# Editing a minibinder against a Mug135-like protein from Mycena

The starting design was a 65-residue, three-helix minibinder lying along a largely helical stretch near the start of its target, a Mug135-like C-terminal domain-containing protein from Mycena. All structures and outcomes here were computed rather than measured, and real binding may differ.

Target sequence: MSQVPPPWFQAWDQNSFQPLVAKVDTLAARMENGHRATGHQFPFAIVPFRDGSDPTAAPHALPALHTTDDIRQLTEAQSTQYCTNYGIVQQGDLVNRRRLIARHIGYARAL

Starting design: DDEIKEFKKSIEKLIKKLKKYEKSKNPDIVKLLKILYFYLYPLEKFEKNPDFSEEDFFKFFPRFD

Modelled complex:
């Protein structure tokens, strides 16, 4: 009758399985976004951060990236937060960070 | 027992999300689908034998760091 999962299963779920879920969700969103051109007709899906969190939800509270214009409007601080949480290395200047973020979320063309 | 069924449902849901992109031949899609199908195999065994040990579980489901 004891149906509570053991602590070792709960730890594995949180530390190993949920990151896998996040990888799958991220890849699915990126594949969808690659077919949405600039996002103006069909908005880009939100691509979760590596830990599975929603960039637009607290504590991140970053602007949603539904179109290429949303990406172009990222500030210095916002672009740095996006790069950090997406694991994007070699962050260069703001223009380059915006390009790398666009590529990460699945935008198929040059920003 | 019910946890194994819920875990299996979660794996099947993830497969369903990626399956629609299978024909793209994206190497990340192929890799993740292989991992997810690899997880399904032991889950069917654990459904039949719900008294498996922690050691038995980690034999099939290693930690991903």
């Amino acid at each position: 009758m004891s149906q509570v999962p053991p602590p070792w299963f709960q730890a594995w779920d949180q530390n190993s399985f949920q990151p896998l879920v996040a990888k799958v969700d991220t890849l699915a969103a990126r594949m969808e976004n690659g077919h949405r051109a600039t996002g103006h007709q069909f908005p880009f899906a939100i691509v979760p951060f590596r830990d599975g969190s929603d960039p637009t939800a607290a504590p991140h509270a970053l602007p949603a990236l539904h179109t290429t214009d949303d990406i172009r409007q990222l500030t210095e601080a916002q672009s740095t937060q996006y790069c950090t949480n997406y694991g994007i290395v070699q962050q260069g200047d703001l223009v380059n960070r915006r390009r790398l973020i666009a590529r990460h979320i699945g935008y198929a063309r040059a920003l | 027992d019910d946890e194994i069924k819920e875990f299996k449902k979660s794996i099947e849901k993830l497969i369903k999300k990626l399956k629609k992109y299978e024909k793209s031949k994206n190497p990340d899609i192929v890799k993740l689908l292989k991992i997810l199908y690899f997880y399904l195999y032991p889950l069917e065994k654990f459904e039949k034998n719900p008294d498996f040990s922690e050691e038995d579980f980690f034999k099939f489901f290693p930690r991903f760091d």

Binder F7, Y39, F57 and F58 gathered around an aromatic patch formed by target W8, F9, W12 and F17. Further along, binder L14, L18, I29 and L32 covered a nonpolar strip of target V21, V24, L27 and M31. Binder K17 and K20 made salt bridges with target D25 and E32. Each mutant was built from the current lead, initially this design, and compared with it.

1. The L14H form of the binder was predicted to grip the target less tightly. Leucine had rested against target F17, V21 and V24, whereas the mutant could not be placed reliably. A rigid, polar ring may suit that surface less well than an aliphatic chain.

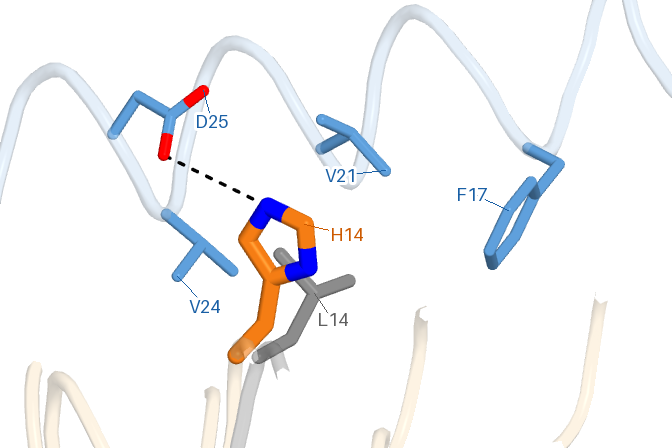
L14H beside target F17, V21, V24 and D25, with the old side chain gray, the new one orange and target residues blue. These views use one predicted model apiece and draw its polar contacts as dashes; the text follows the consensus of the predictions, so the two can differ.

2. Following F7R, the target was expected to be bound better than by the current lead. Phenylalanine had touched target W12 and F17. Arginine kept F17, reached target F9 and formed a salt bridge with target D13, suggesting that it could serve both the aromatic patch and its acidic edge. The edit was carried forward.

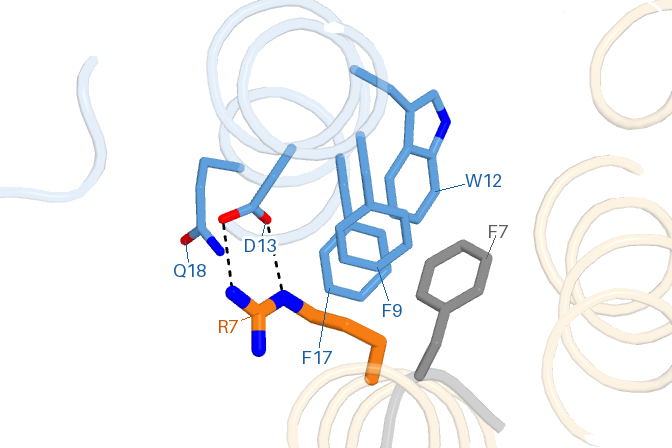
F7R beside target F9, W12, D13 and F17.

3. The D1N+R7I variant was modelled as a weaker binder than the current lead. Isoleucine lay against target F9, W12 and F17 but could not pair with D13. Binder position 1 had hardly touched the target, so the lost salt bridge was the likelier cause.

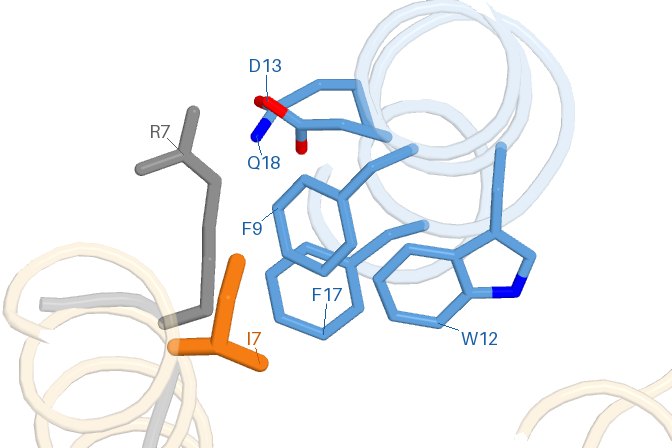
R7I beside target F9, W12, D13 and F17.

4. The R7K+E54K form was computed to hold the target less tightly. Binder K7 kept the bridge to target D13 but lost target F9, while K54 still touched target W8. Arginine's flat guanidinium group may fit among aromatic rings better, although the charge reversal at position 54 could also have mattered.

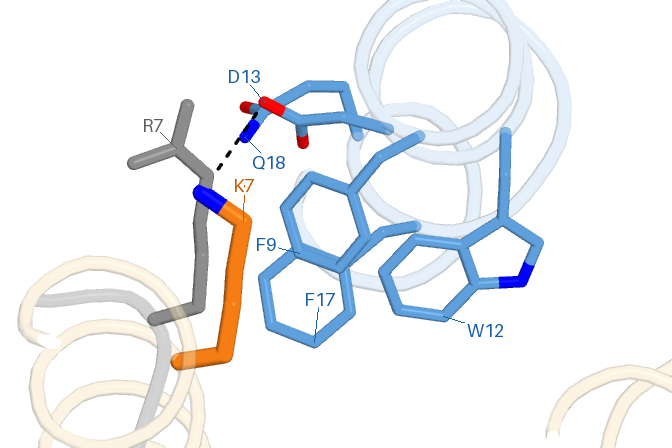
R7K beside target F9, W12, D13 and F17.

5. Following K20H+F57A, predicted binding was about as good as with the current lead, which was retained. Histidine gave up the salt bridge to target E32, and alanine kept target W8 but lost W12. Binder R7 and F52 picked up contacts with those tryptophans, perhaps compensating.

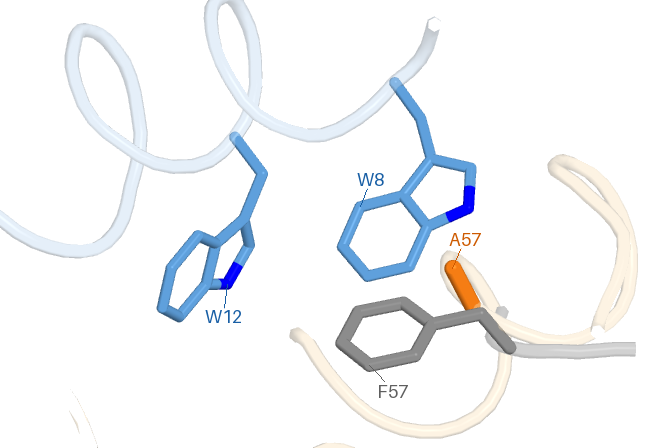
F57A beside target W8 and W12.

6. The L14V+Y21E variant was predicted to be a far weaker binder. Binder L14 had covered target V21 and V24, and Y21 had met target M31; the mutant had no dependable binding arrangement. Valine's shorter reach and repulsion between the new glutamate and target E32 were both plausible causes.

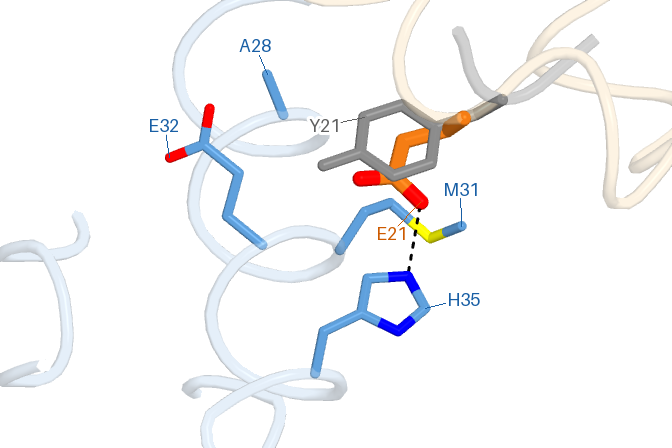
Y21E beside target A28, M31, E32 and H35.

7. The I4W+Y21F form was expected to grip the target more tightly. Tryptophan extended position 4's contacts from target F9 to P6 and W8. Phenylalanine met target A28 and E32 as well as M31, perhaps settling closer without tyrosine's hydroxyl. Either edit could have supplied the gain, and both were carried forward.

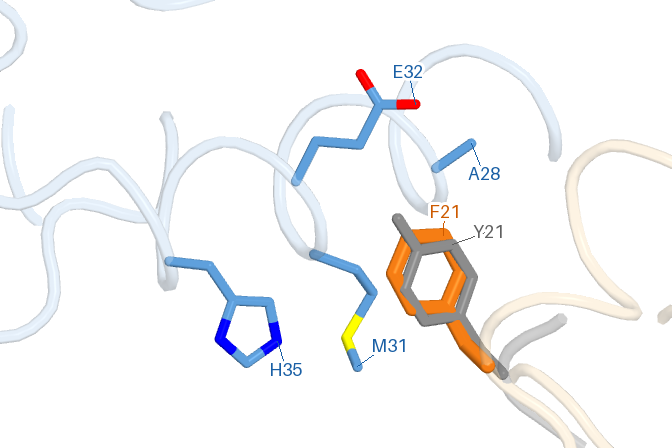
Y21F beside target A28, M31, E32 and H35.

8. Following W4V+I11T, the target was predicted to be bound better than by the current lead. Valine touched only target F9, and threonine merely grazed target F17, so these reduced contacts did not explain the gain. Elsewhere, binder Y39 gained a hydrogen bond and packing with target W12, possibly because smaller side chains let the helices resettle. Both edits were kept.

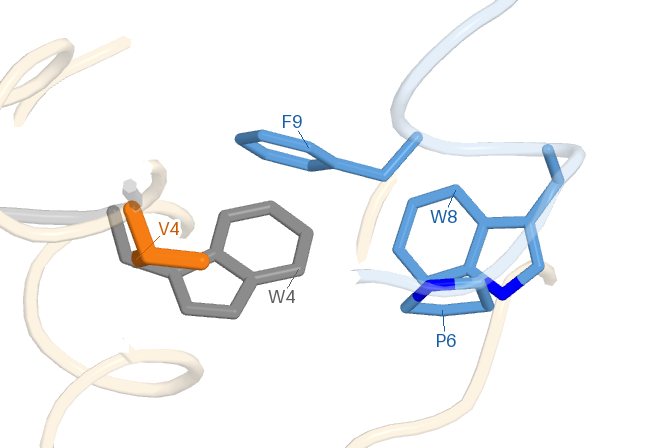
W4V beside target P6, W8 and F9.

9. The R7S+L36S variant was computed to be a weaker binder. Serine at position 7 lost the bridge to target D13 and scarcely reached the aromatic patch, while serine at 36 nearly lost touch with target L20. Binder Y39's hydrogen bond also disappeared. Both serines were probably too short to replace the lost packing.

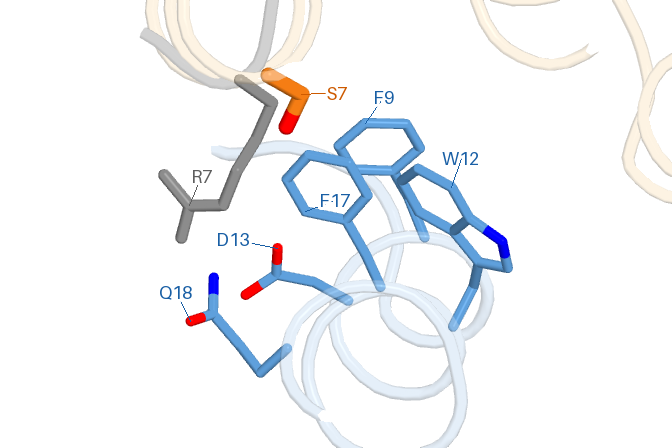
R7S beside target F9, W12, D13 and F17.

10. The F57W+F61W form was modelled as gripping about as tightly as the current lead and was not kept. Binder W57 met target W8, F9 and W12, just as phenylalanine had, while position 61 went from marginal contact to nothing lasting. The larger rings found no new partners.

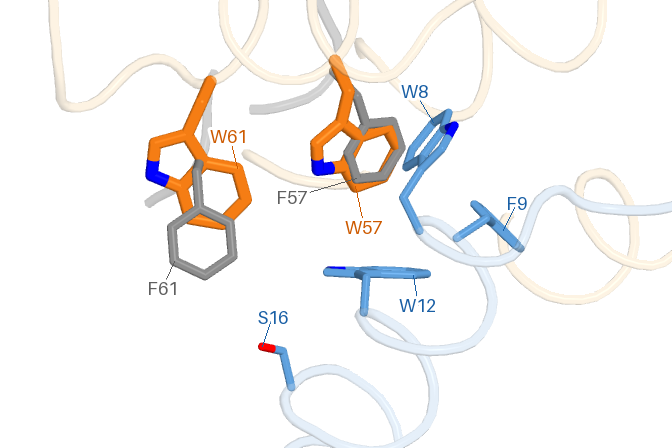
F57W+F61W beside target W8, F9, W12 and S16.

11. Following E3Q+F21M, the target was expected to be bound less well. Glutamine preserved the contact with target P5. Methionine kept target A28 and M31 but lost E32, and binder K20's bridge to that glutamate also went. This suggested that a ring at position 21 helps seat the loop, though neither edit was tested alone.

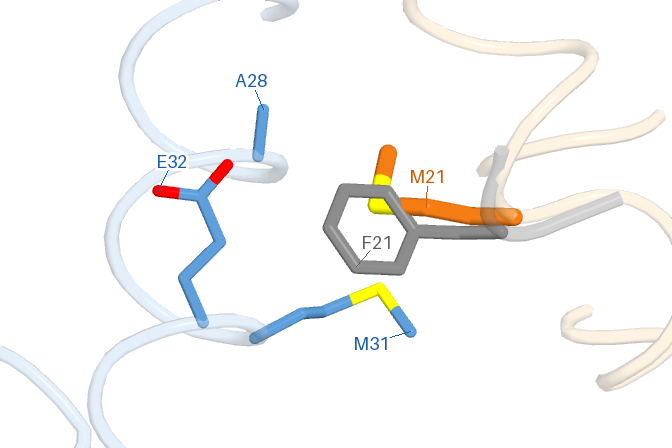
F21M beside target A28, M31 and E32.

12. The K17V+L32F variant was a far weaker binder in the prediction, which gave no trustworthy placement. Valine could not reproduce lysine's salt bridge with target D25, and phenylalanine may have been too bulky where leucine had met target V24. The two effects could not be separated.

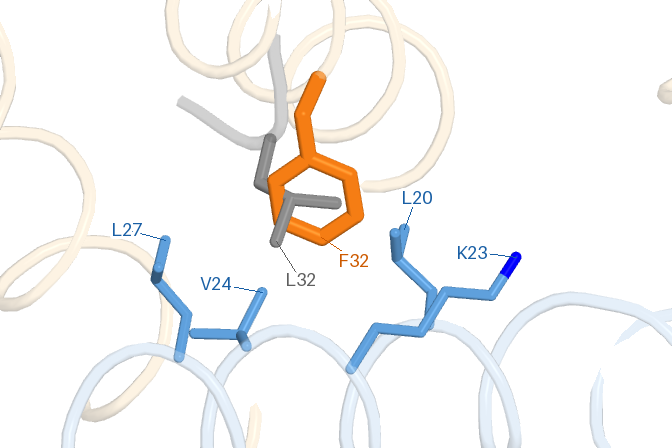
L32F beside target L20, K23, V24 and L27.

13. The Y37Q form was predicted to hold the target about as tightly as the current lead. Neither side chain made lasting contact with the target, which probably explained the lack of effect. The edit was not adopted.

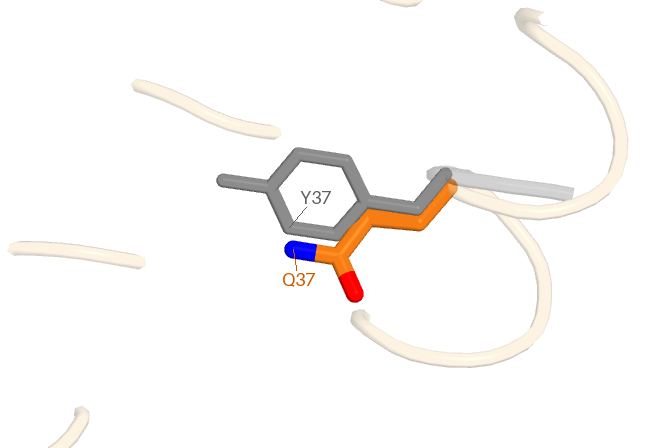
Y37Q, with no target residue near enough to be drawn.

14. Following L14K+S24V, computed binding was about unchanged, and the current lead stayed. Lysine lost target V21 but kept target V24 and bridged to target D25; its flexible chain could presumably pack while carrying its charge clear. In the binder's loop, the new valine rested on target M31, which serine had only brushed.

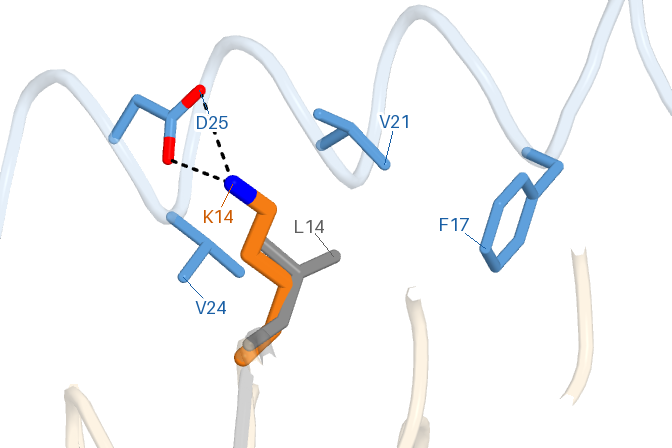
L14K beside target F17, V21, V24 and D25.

15. The L14M+Y39V variant was little different from the current lead in predicted binding and was set aside. Methionine kept target V21 and V24 and added F17. Valine still touched target W12 and F17 but lost the W12 hydrogen bond and the contact with target L20. Gains and losses may have cancelled.

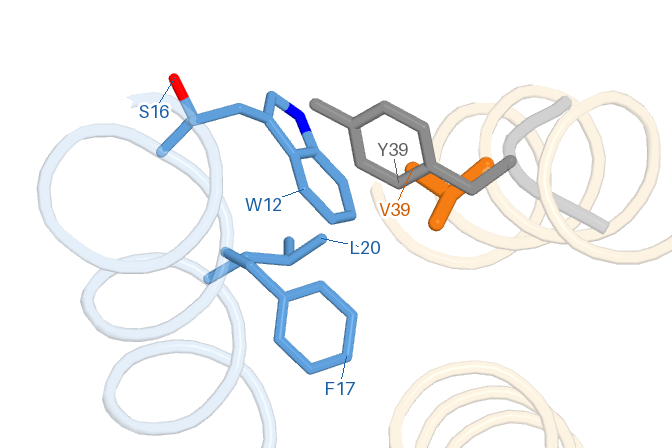
Y39V beside target W12, S16, F17 and L20.

16. The L32R+L43K form was expected to grip far less tightly. Binder L32 had lain against target V24, and L43 against target F9 and W12. The mutant could not be positioned with confidence, plausibly because burying charges against these nonpolar surfaces is costly.

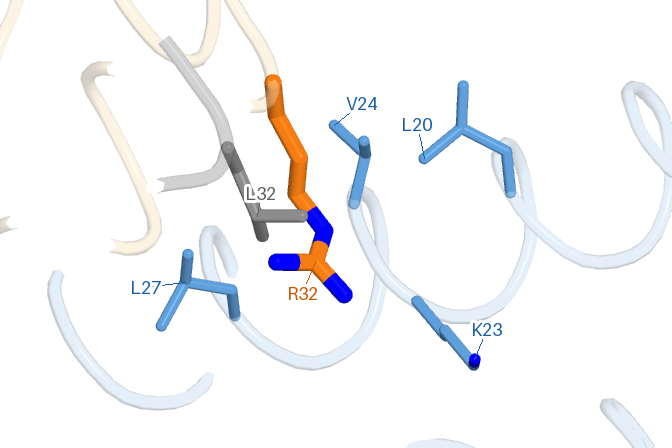
L32R beside target L20, K23, V24 and L27.

17. Following D2K+F58Q, modelled binding was worse than with the current lead. Binder F58 had pressed against target W8 and W12, whereas D2 had only skimmed target S2 and Q3. Neither replacement stayed in contact, making the lost aromatic packing the more likely explanation.

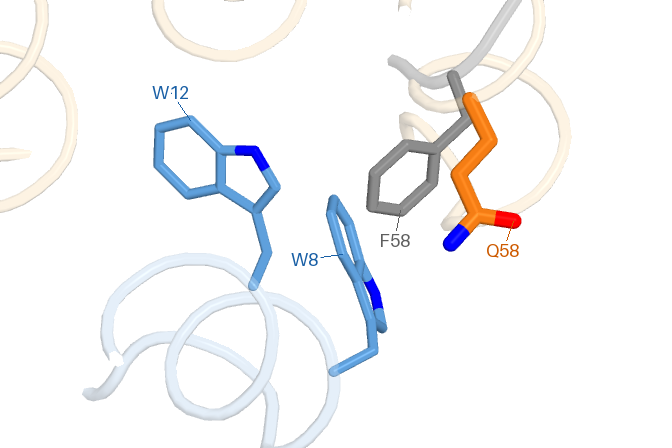
F58Q beside target W8 and W12.

The best design overall was mutant 8, which differed from the start by I4V+F7R+I11T+Y21F. It was predicted to bind far better than the starting design, with a confidently modelled interface.

Final design: DDEVKERKKSTEKLIKKLKKFEKSKNPDIVKLLKILYFYLYPLEKFEKNPDFSEEDFFKFFPRFD

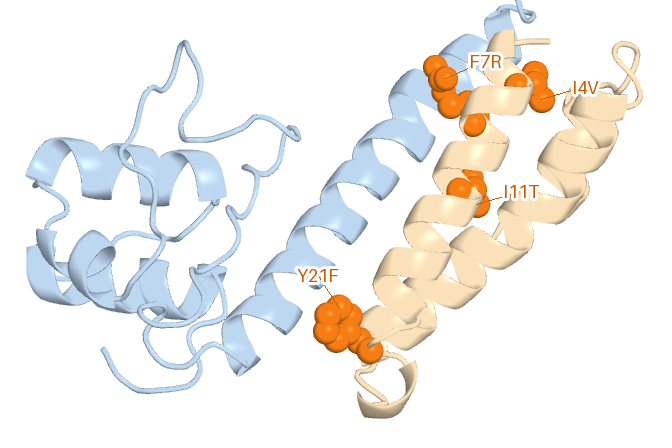
The final complex, with the target pale blue, the binder pale orange and the side chains of I4V+F7R+I11T+Y21F as orange spheres.

The predictions favor a binder that covers the target's nonpolar face and pairs with the acids along its edge. Arginine at binder position 7, spanning the aromatic patch and target D13, has the clearest support, since it helped as a single edit. Around that patch, the favored arrangement has binder Y39, L43, F46 and F58, with modest side chains at positions 4 and 11, although those two were supported only as a pair. Position 57 appears more forgiving of size.

Along the nonpolar strip, the predictions favor leucines at binder positions 32 and 36, leucine or a long flexible chain at 14, lysine at 17 facing target D25, and phenylalanine at 21 against target A28, M31 and E32. They argue against histidine at 14 and, less certainly because the edits came in pairs, against valine at 14 or 17, an acid at 21, extra bulk at 32, charges at 32 or 43, and polar replacements at 36 or 58.